# Side-chain substitutions in a minibinder against a Wallemia UBC core domain-containing protein

Target, the Wallemia UBC core domain-containing protein (possibly one domain of it): MSFLATKRLSKELKDLNDKGCPTGIQLLQSDDLHKWIFELEAYDSIYSDDKLALMFRFSGQYPIDSPAVQFVVGELEGATYKAPVHPHVYSNGHICASILSDGWSPVLNVSAVCLTIQSSMSHEFTQTSLSSHSVLTSCKSKQLPPDNDRYVARAPENPKKTRWEFHDDTV

Starting binder, 67 residues: SEDEDVEEIRRFLEIELDLSKDEADKEAAFAIMSANIEIFMDHRGFSERVYARARRMIAIYRREFLQ

Folding the sequences together gives this model.
Amino acid sequence: MSFLATKRLSKELKDLNDKGCPTGIQLLQSDDLHKWIFELEAYDSIYSDDKLALMFRFSGQYPIDSPAVQFVVGELEGATYKAPVHPHVYSNGHICASILSDGWSPVLNVSAVCLTIQSSMSHEFTQTSLSSHSVLTSCKSKQLPPDNDRYVARAPENPKKTRWEFHDDTV
Amino acid sequence: SEDEDVEEIRRFLEIELDLSKDEADKEAAFAIMSANIEIFMDHRGFSERVYARARRMIAIYRREFLQ
Repeated sequence: MSFLATKRLSKELKDLNDKGCPTGIQLLQSDDLHKWIFELEAYDSIYSDDKLALMFRFSGQYPIDSPAVQFVVGELEGATYKAPVHPHVYSNGHICASILSDGWSPVLNVSAVCLTIQSSMSHEFTQTSLSSHSVLTSCKSKQLPPDNDRYVARAPENPKKTRWEFHDDTV
Repeated sequence: SEDEDVEEIRRFLEIELDLSKDEADKEAAFAIMSANIEIFMDHRGFSERVYARARRMIAIYRREFLQ
């Protein structure tokens, strides 16, 4: 873990502890600066009853390098978590969202990513084509990505190693 | 646009300066931050015009930080 990554993550963690997490977001694990886990509630959506958690993994090049972020699938601290059934979320928990790749910037932070996945992003700052950056709260029906089974069967363990392709965004 | 790119670099630099405001060796701290900004610019592949503008901006921030 680089000096930059350590200082940045230490400050972000201190702010989360001192000022609290955004509404509906709770820090579950933070004792390792390489990996944080949040519990997430998607208020005012079809996912409001889903039990969801996000795992962040940080490389030594954070914040220049984006975090690896995915939904937790399986048992964690006595609870069972699943990926939400969503057109941009694979059943293994991997997330297709530009903020996690091309839309990442070192001026963003962990809290901003949590909020973006929970709700709508500002179109003025990070708009990419017609893609929504809000994963959960703007979705109107539960559907997996059309290529879910193909992706999950071949996906790398770390979603940052996935080569994302734009084929059809009418789903 | 060039203006948006330079603004992003400025915002990243300001975040890093805030993290380092209490460092005792200000010259060493700024050298590290400047190196990190260069790494970011290389990672993004900004235009030569953006590089030139950013380096002038960094020089201004350096003078103020080391006062």

The target site has a helical part (Phe3, Leu4, Lys7, Arg8 and Lys11) and two loop segments, one bearing Gln61, Pro63, Ile64 and Asp65, the other Trp104, Ser105, Pro106 and Val107. All substitutions are in the binder, and the parent sequence is the best design at each step. Every structure and every verdict on binding is computed rather than measured.

1. What does p.Leu19Pro/p.Glu23Lys do? Binder Leu19, in helix 1, lies against target Arg8 and Lys11 and makes a backbone hydrogen bond to target Lys7, with which binder loop residue Glu23 forms a salt bridge. Prediction: The pair is severely damaging and is dropped. No reliable binding pose emerges. Proline may distort the helix, and lysine may repel target Lys7, but their effects cannot be separated.

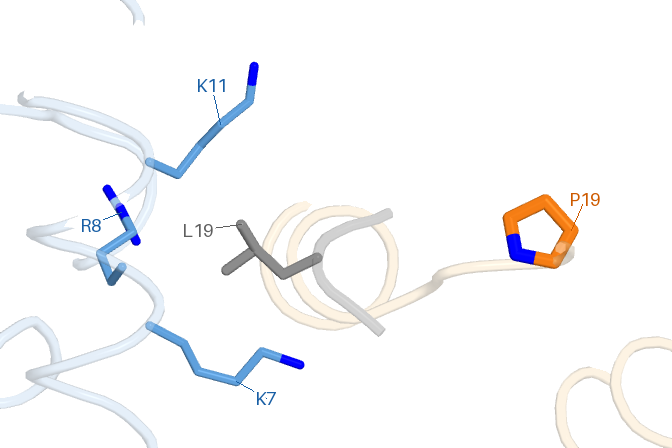
Substitution p.Leu19Pro overlaid on the parent pose, with the old side chain gray, the new one orange and target Lys7, Arg8 and Lys11 blue. These views use one predicted model apiece and draw its polar contacts as dashes; only those that persist from model to model count as bonds in the text.

2. How does p.Glu27Arg fare, at a helix 2 position with no steady target contact? Prediction: It ranks far lower, and the parent sequence stays. The binder cannot be placed with confidence. Contacts do not explain this, though reversing a charge could disturb the binder's fold or its approach to the positively charged target helix.

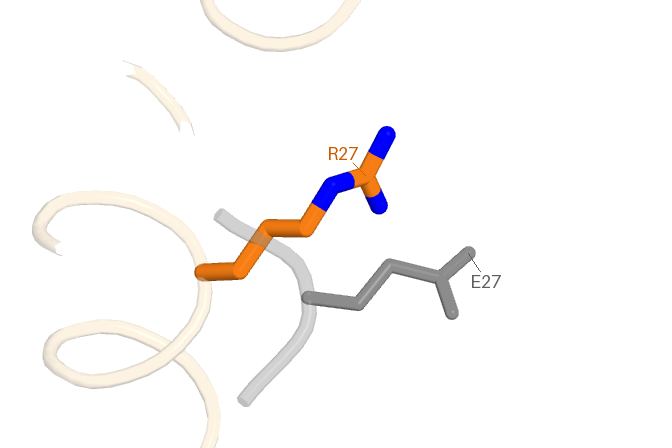
Substitution p.Glu27Arg overlaid on the parent pose, with no target residue near enough to draw.

3. What follows from p.Phe12Tyr, where the helix 1 phenylalanine rests on target Pro63, Ile64 and Pro106? Prediction: The modelled interface improves, and Tyr12 enters the parent sequence. Tyrosine keeps the same partners, while binder Ile32 gains contact with target Leu4. The ring probably preserves the fit against the prolines, and the added hydroxyl may subtly shift how the binder sits.

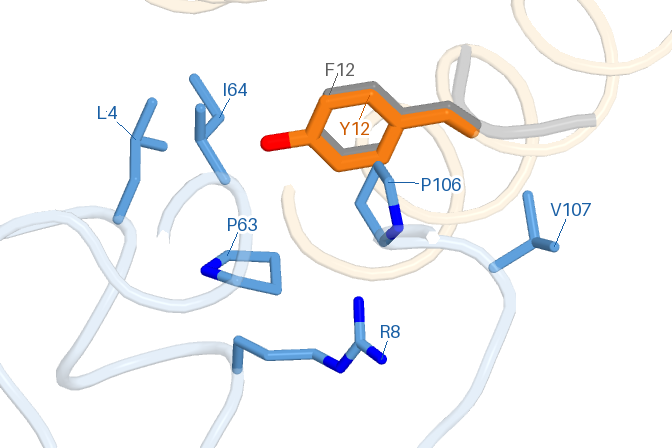
Substitution p.Phe12Tyr among target Leu4, Arg8, Pro63, Ile64, Pro106 and Val107.

4. What is the effect of p.Ser20Glu/p.Tyr51Ile? Binder Ser20, in helix 1, grazes target Lys7, while Tyr51 in helix 3 has no lasting target contact. Prediction: The pair is advantageous, and both substitutions carry forward. Glu20 forms a salt bridge with target Lys7, binder Leu19 loses its backbone hydrogen bond to that lysine, and Ile51 stays out of the interface. The charge pairing may help, but neither substitution is tested alone.

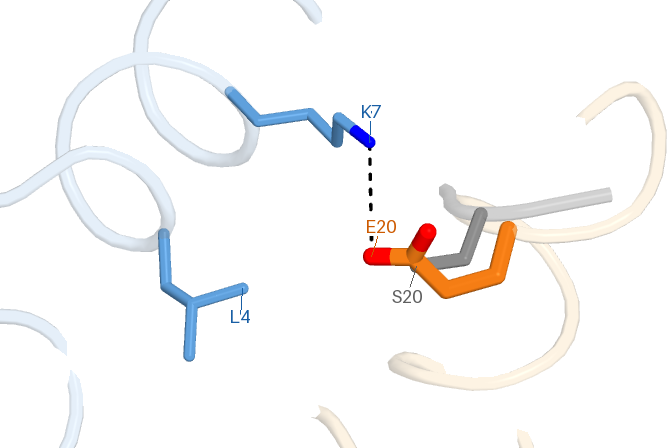
Substitution p.Ser20Glu beside target Leu4 and Lys7.

5. What happens with p.Glu8Trp, which replaces a helix 1 glutamate hydrogen-bonded to target Ser105? Prediction: The modelled interface deteriorates sharply, so Glu8 stays. The variant has no dependable pose. A plausible reason is that the large, rigid indole does not fit beside this target loop.

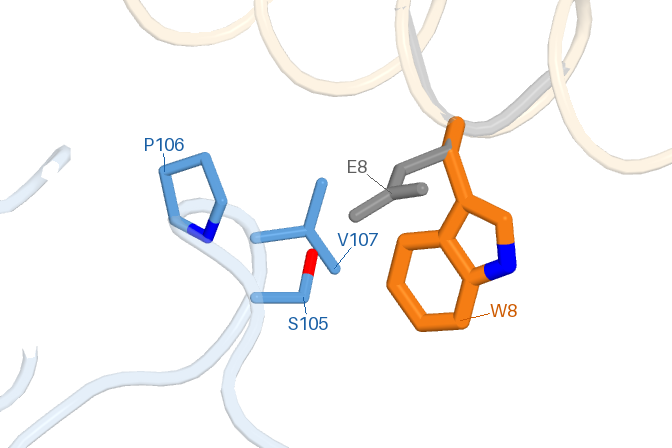
Substitution p.Glu8Trp overlaid on the parent pose near target Ser105, Pro106 and Val107.

6. Where does p.Asn36Leu/p.Arg44Trp rank? In binder helix 2, Asn36 sits against target Leu4, and Arg44 brushes target Trp104 and Pro106. Prediction: It ranks far below the parent sequence and is discarded. No convincing complex forms in the model. Both polar side chains become hydrophobic, and tryptophan might crowd the target loop, but either substitution could be responsible.

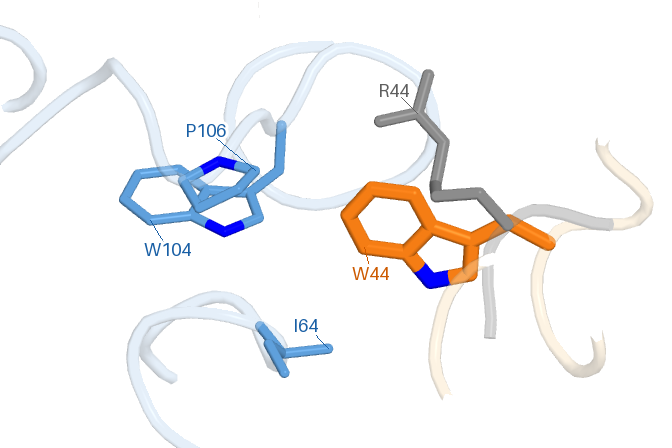
Substitution p.Arg44Trp overlaid on the parent pose near target Ile64, Trp104 and Pro106.

7. What comes of p.Tyr12Ile/p.Leu19Arg? Binder Tyr12 covers target Pro63, Ile64 and Pro106, and binder Leu19 meets target Arg8 and Lys11. Prediction: The damage is large, and neither substitution is kept. The binder's placement becomes uncertain. Arginine would bring positive charge to an already positive patch, and branched isoleucine may cover the prolines poorly.

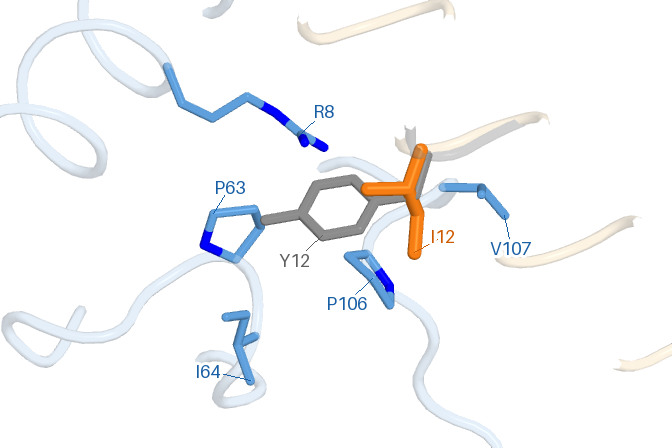
Substitution p.Tyr12Ile overlaid on the parent pose with target Arg8, Pro63, Ile64, Pro106 and Val107.

8. How does the design respond to p.Ile39Met/p.Phe40His? Both helix 2 residues touch target Ile64, and Phe40 also reaches target Pro106. Prediction: The variant ranks much lower, leaving the parent sequence unchanged. No trustworthy pose is found. Histidine, smaller and more polar than phenylalanine, may suit this hydrophobic surface badly, although Met39 could also contribute.

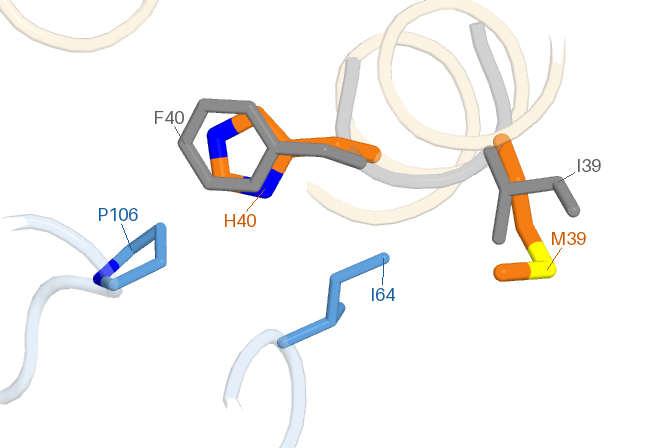
Substitutions p.Ile39Met/p.Phe40His overlaid on the parent pose beside target Ile64 and Pro106.

9. What about p.Leu19Met/p.Phe40Tyr? Binder Leu19 leans on target Arg8 and Lys11, and binder Phe40 on target Ile64 and Pro106. Prediction: The modelled interface deteriorates greatly, and the pair is set aside. Both new residues keep the old partners, so contacts do not explain the loss. Methionine's flexibility or a poorly accommodated tyrosine hydroxyl might be the cost.

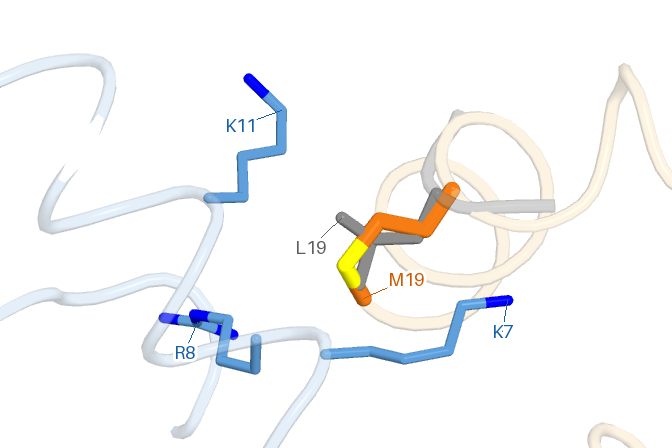
Substitution p.Leu19Met with target Lys7, Arg8 and Lys11.

10. What does p.Glu20Val/p.Met33Val do? Binder Glu20 has a salt bridge to target Lys7, while Met33 in helix 2 makes no consistent target contact. Prediction: The variant ranks higher and becomes the parent sequence. Val20 lightly touches target Phe3, Leu4 and Lys7, Val33 grazes target Leu4, and binder Ile32 now also meets target Phe3. Hydrophobic packing on the target helix may outweigh the lost salt bridge, though neither valine can be credited alone.

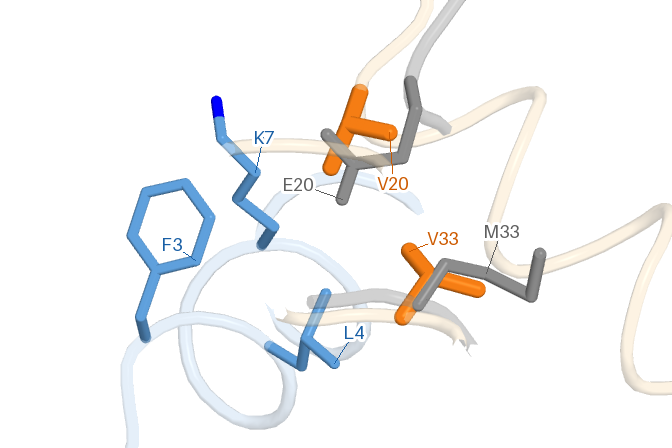
Substitutions p.Glu20Val/p.Met33Val with target Phe3, Leu4 and Lys7.

11. How does p.Glu8Val/p.Leu19Phe compare? Binder Glu8 hydrogen-bonds to target Ser105, and binder Leu19 now lies against target Lys7, Arg8 and Lys11. Prediction: The pair is strongly damaging and is not retained. Val8 only skims target Ser105 and Val107, while Phe19 keeps leucine's partners. Valine is short and a modest helix former, and the ring may fit awkwardly; either could matter.

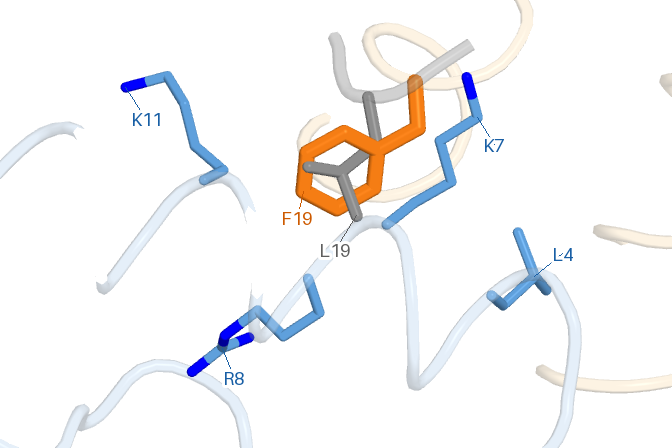
Substitution p.Leu19Phe with target Leu4, Lys7, Arg8 and Lys11.

12. What follows from p.His43Trp, where the helix 2 histidine contacts target Ile64? Prediction: It is tolerated without clear gain, so His43 stays. Tryptophan touches target Ile64 and also Asp65. There seems to be room here for a larger ring, but little reward for it.

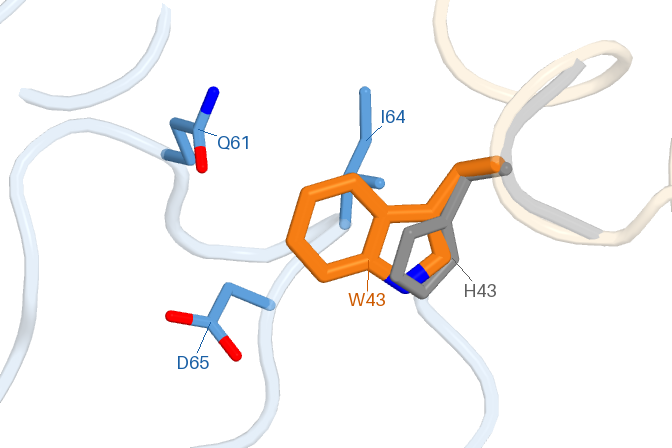
Substitution p.His43Trp beside target Gln61, Ile64 and Asp65.

13. What is the effect of p.Tyr12Met/p.Ile32Trp? Binder Tyr12 rests on target Pro63, Ile64 and Pro106, and Ile32 in helix 2 on target Phe3 and Leu4. Prediction: The rank is about the same, and the parent sequence stands. Met12 retains target Ile64 and Pro106, and Trp32 retains target Phe3. Both may supply enough hydrophobic surface, or one may offset the other.

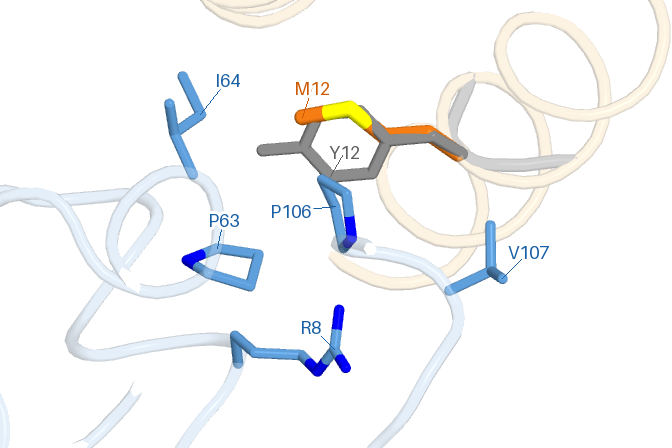
Substitution p.Tyr12Met among target Arg8, Pro63, Ile64, Pro106 and Val107.

14. What happens when p.His43Lys replaces the histidine lying against target Ile64? Prediction: The change is neutral and is not adopted. Lys43 forms a salt bridge with target Asp65, and binder Glu23 gains contact with target Phe3. These interactions may simply compensate for the lost packing on target Ile64.

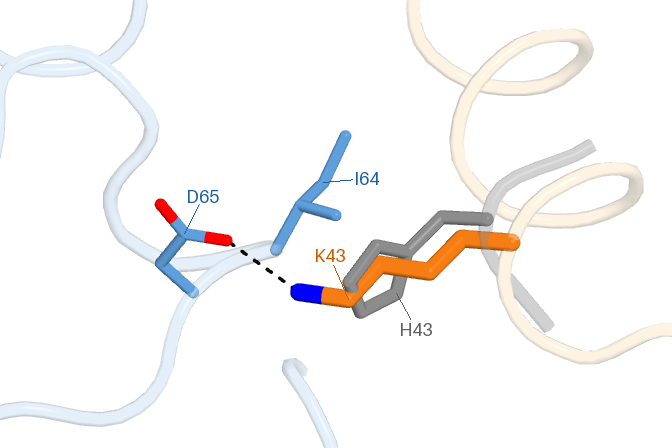
Substitution p.His43Lys beside target Ile64 and Asp65.

15. Where does p.Ile32Thr/p.Phe40Met rank? Binder Ile32 meets target Phe3 and Leu4, and binder Phe40 meets target Ile64 and Pro106. Prediction: It is roughly level with the parent sequence, which is kept. Thr32 holds only target Leu4, while Met40 keeps both partners. A flexible nonpolar chain can apparently stand in for the ring here.

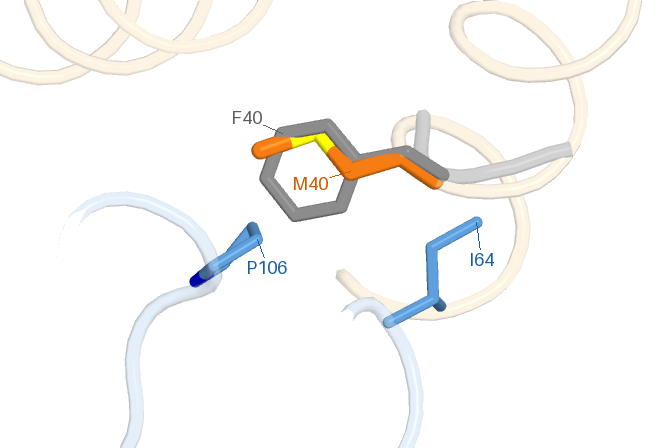
Substitution p.Phe40Met with target Ile64 and Pro106.

16. What comes of p.Arg11Gln/p.Asn36Asp? Binder Arg11, in helix 1, lies against target Val107, and binder Asn36 against target Leu4. Prediction: The pair is tolerated but does not displace the parent sequence. Both contacts persist, suggesting that they depend more on side-chain shape than on charge.

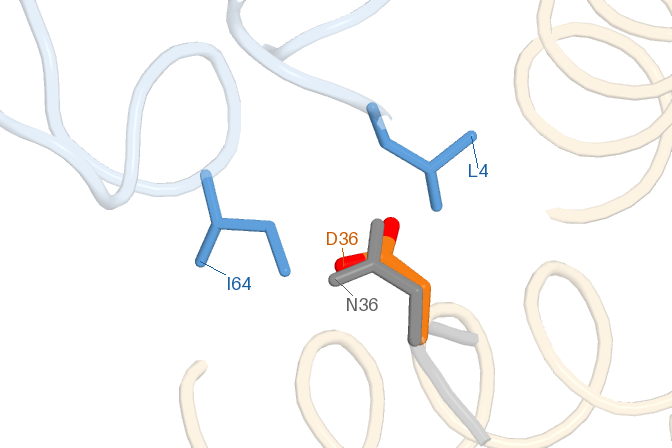
Substitution p.Asn36Asp with target Leu4 and Ile64.

17. How does p.Glu8Leu/p.His43Lys fare? Binder Glu8 hydrogen-bonds to target Ser105, and binder His43 touches target Ile64. Prediction: The modelled interface holds steady, and neither substitution carries forward. Leu8 settles against target Val107, Lys43 again pairs with target Asp65, and binder Glu23 meets target Phe3. Nonpolar packing may replace the hydrogen bond at position 8.

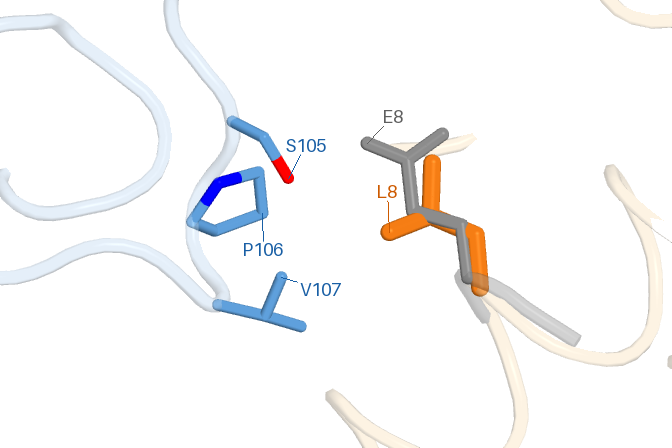
Substitution p.Glu8Leu beside target Ser105, Pro106 and Val107.

18. What does p.Arg11Ala do, shortening the side chain that rests on target Val107? Prediction: The rank hardly moves, and Arg11 remains. Alanine makes only glancing contact with target Val107, so the arginine's packing probably contributes little.

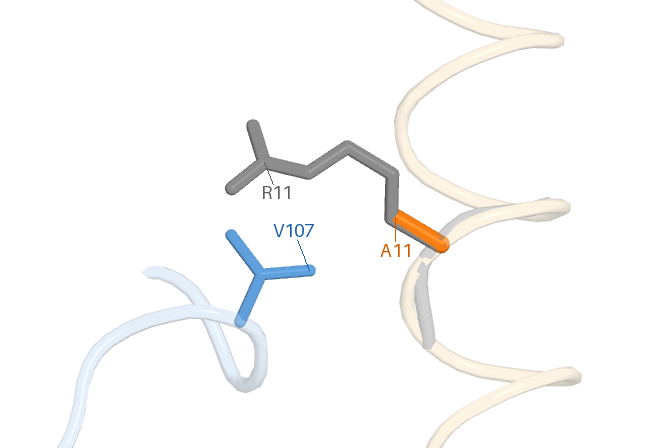
Substitution p.Arg11Ala beside target Val107.

19. What about p.Ile60Ala, at a helix 3 position without steady target contact? Prediction: It is tolerated, with no advantage, and the parent sequence is unchanged. Alanine also stays clear of the target, and the modelled fold presumably accommodates the smaller side chain.

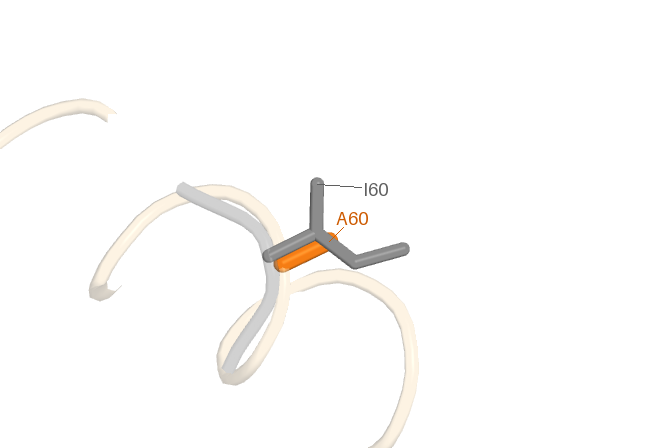
Substitution p.Ile60Ala, with no target residue near enough to draw.

The best design overall comes from step 10 and carries p.Phe12Tyr/p.Ser20Val/p.Met33Val/p.Tyr51Ile. It ranks far higher than the start, and its interface is predicted with confidence.

Final binder: SEDEDVEEIRRYLEIELDLVKDEADKEAAFAIVSANIEIFMDHRGFSERVIARARRMIAIYRREFLQ

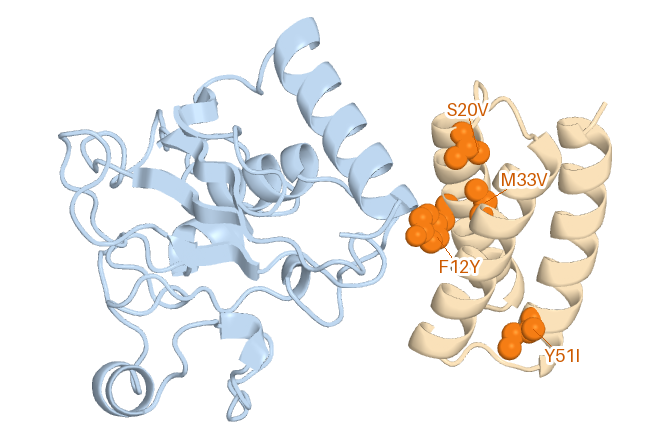
The whole final complex, with the target pale blue, the binder pale orange and side chains that differ from the start as orange spheres.

What does this target want from a binder? The predictions favor hydrophobic cover over target Pro63, Ile64 and Pro106, supplied by binder Tyr12, Ile39 and Phe40. Tyrosine outranks phenylalanine at position 12, and methionine is tolerated at 12 or 40 within the pairs tried. Binder Ile15 covers target Val107.

Along the target helix, the predictions favor binder Leu19 against target Lys7, Arg8 and Lys11, with binder Glu23 pairing with target Lys7. They also favor valines at binder positions 20 and 33, taken together, with Ile32 on target Phe3 and Leu4 and a small polar residue at 36. Other binder positions are freer: 8 accepts glutamate or leucine, 11 arginine, glutamine or alanine, and 43 histidine, tryptophan or lysine.

The predictions argue most directly against binder Trp8 and Arg27. Every variant replacing Leu19 also ranks far lower, as do those carrying Lys23, His40, Tyr40 or Leu36 with Trp44, although these are all paired substitutions in which the cause is not isolated.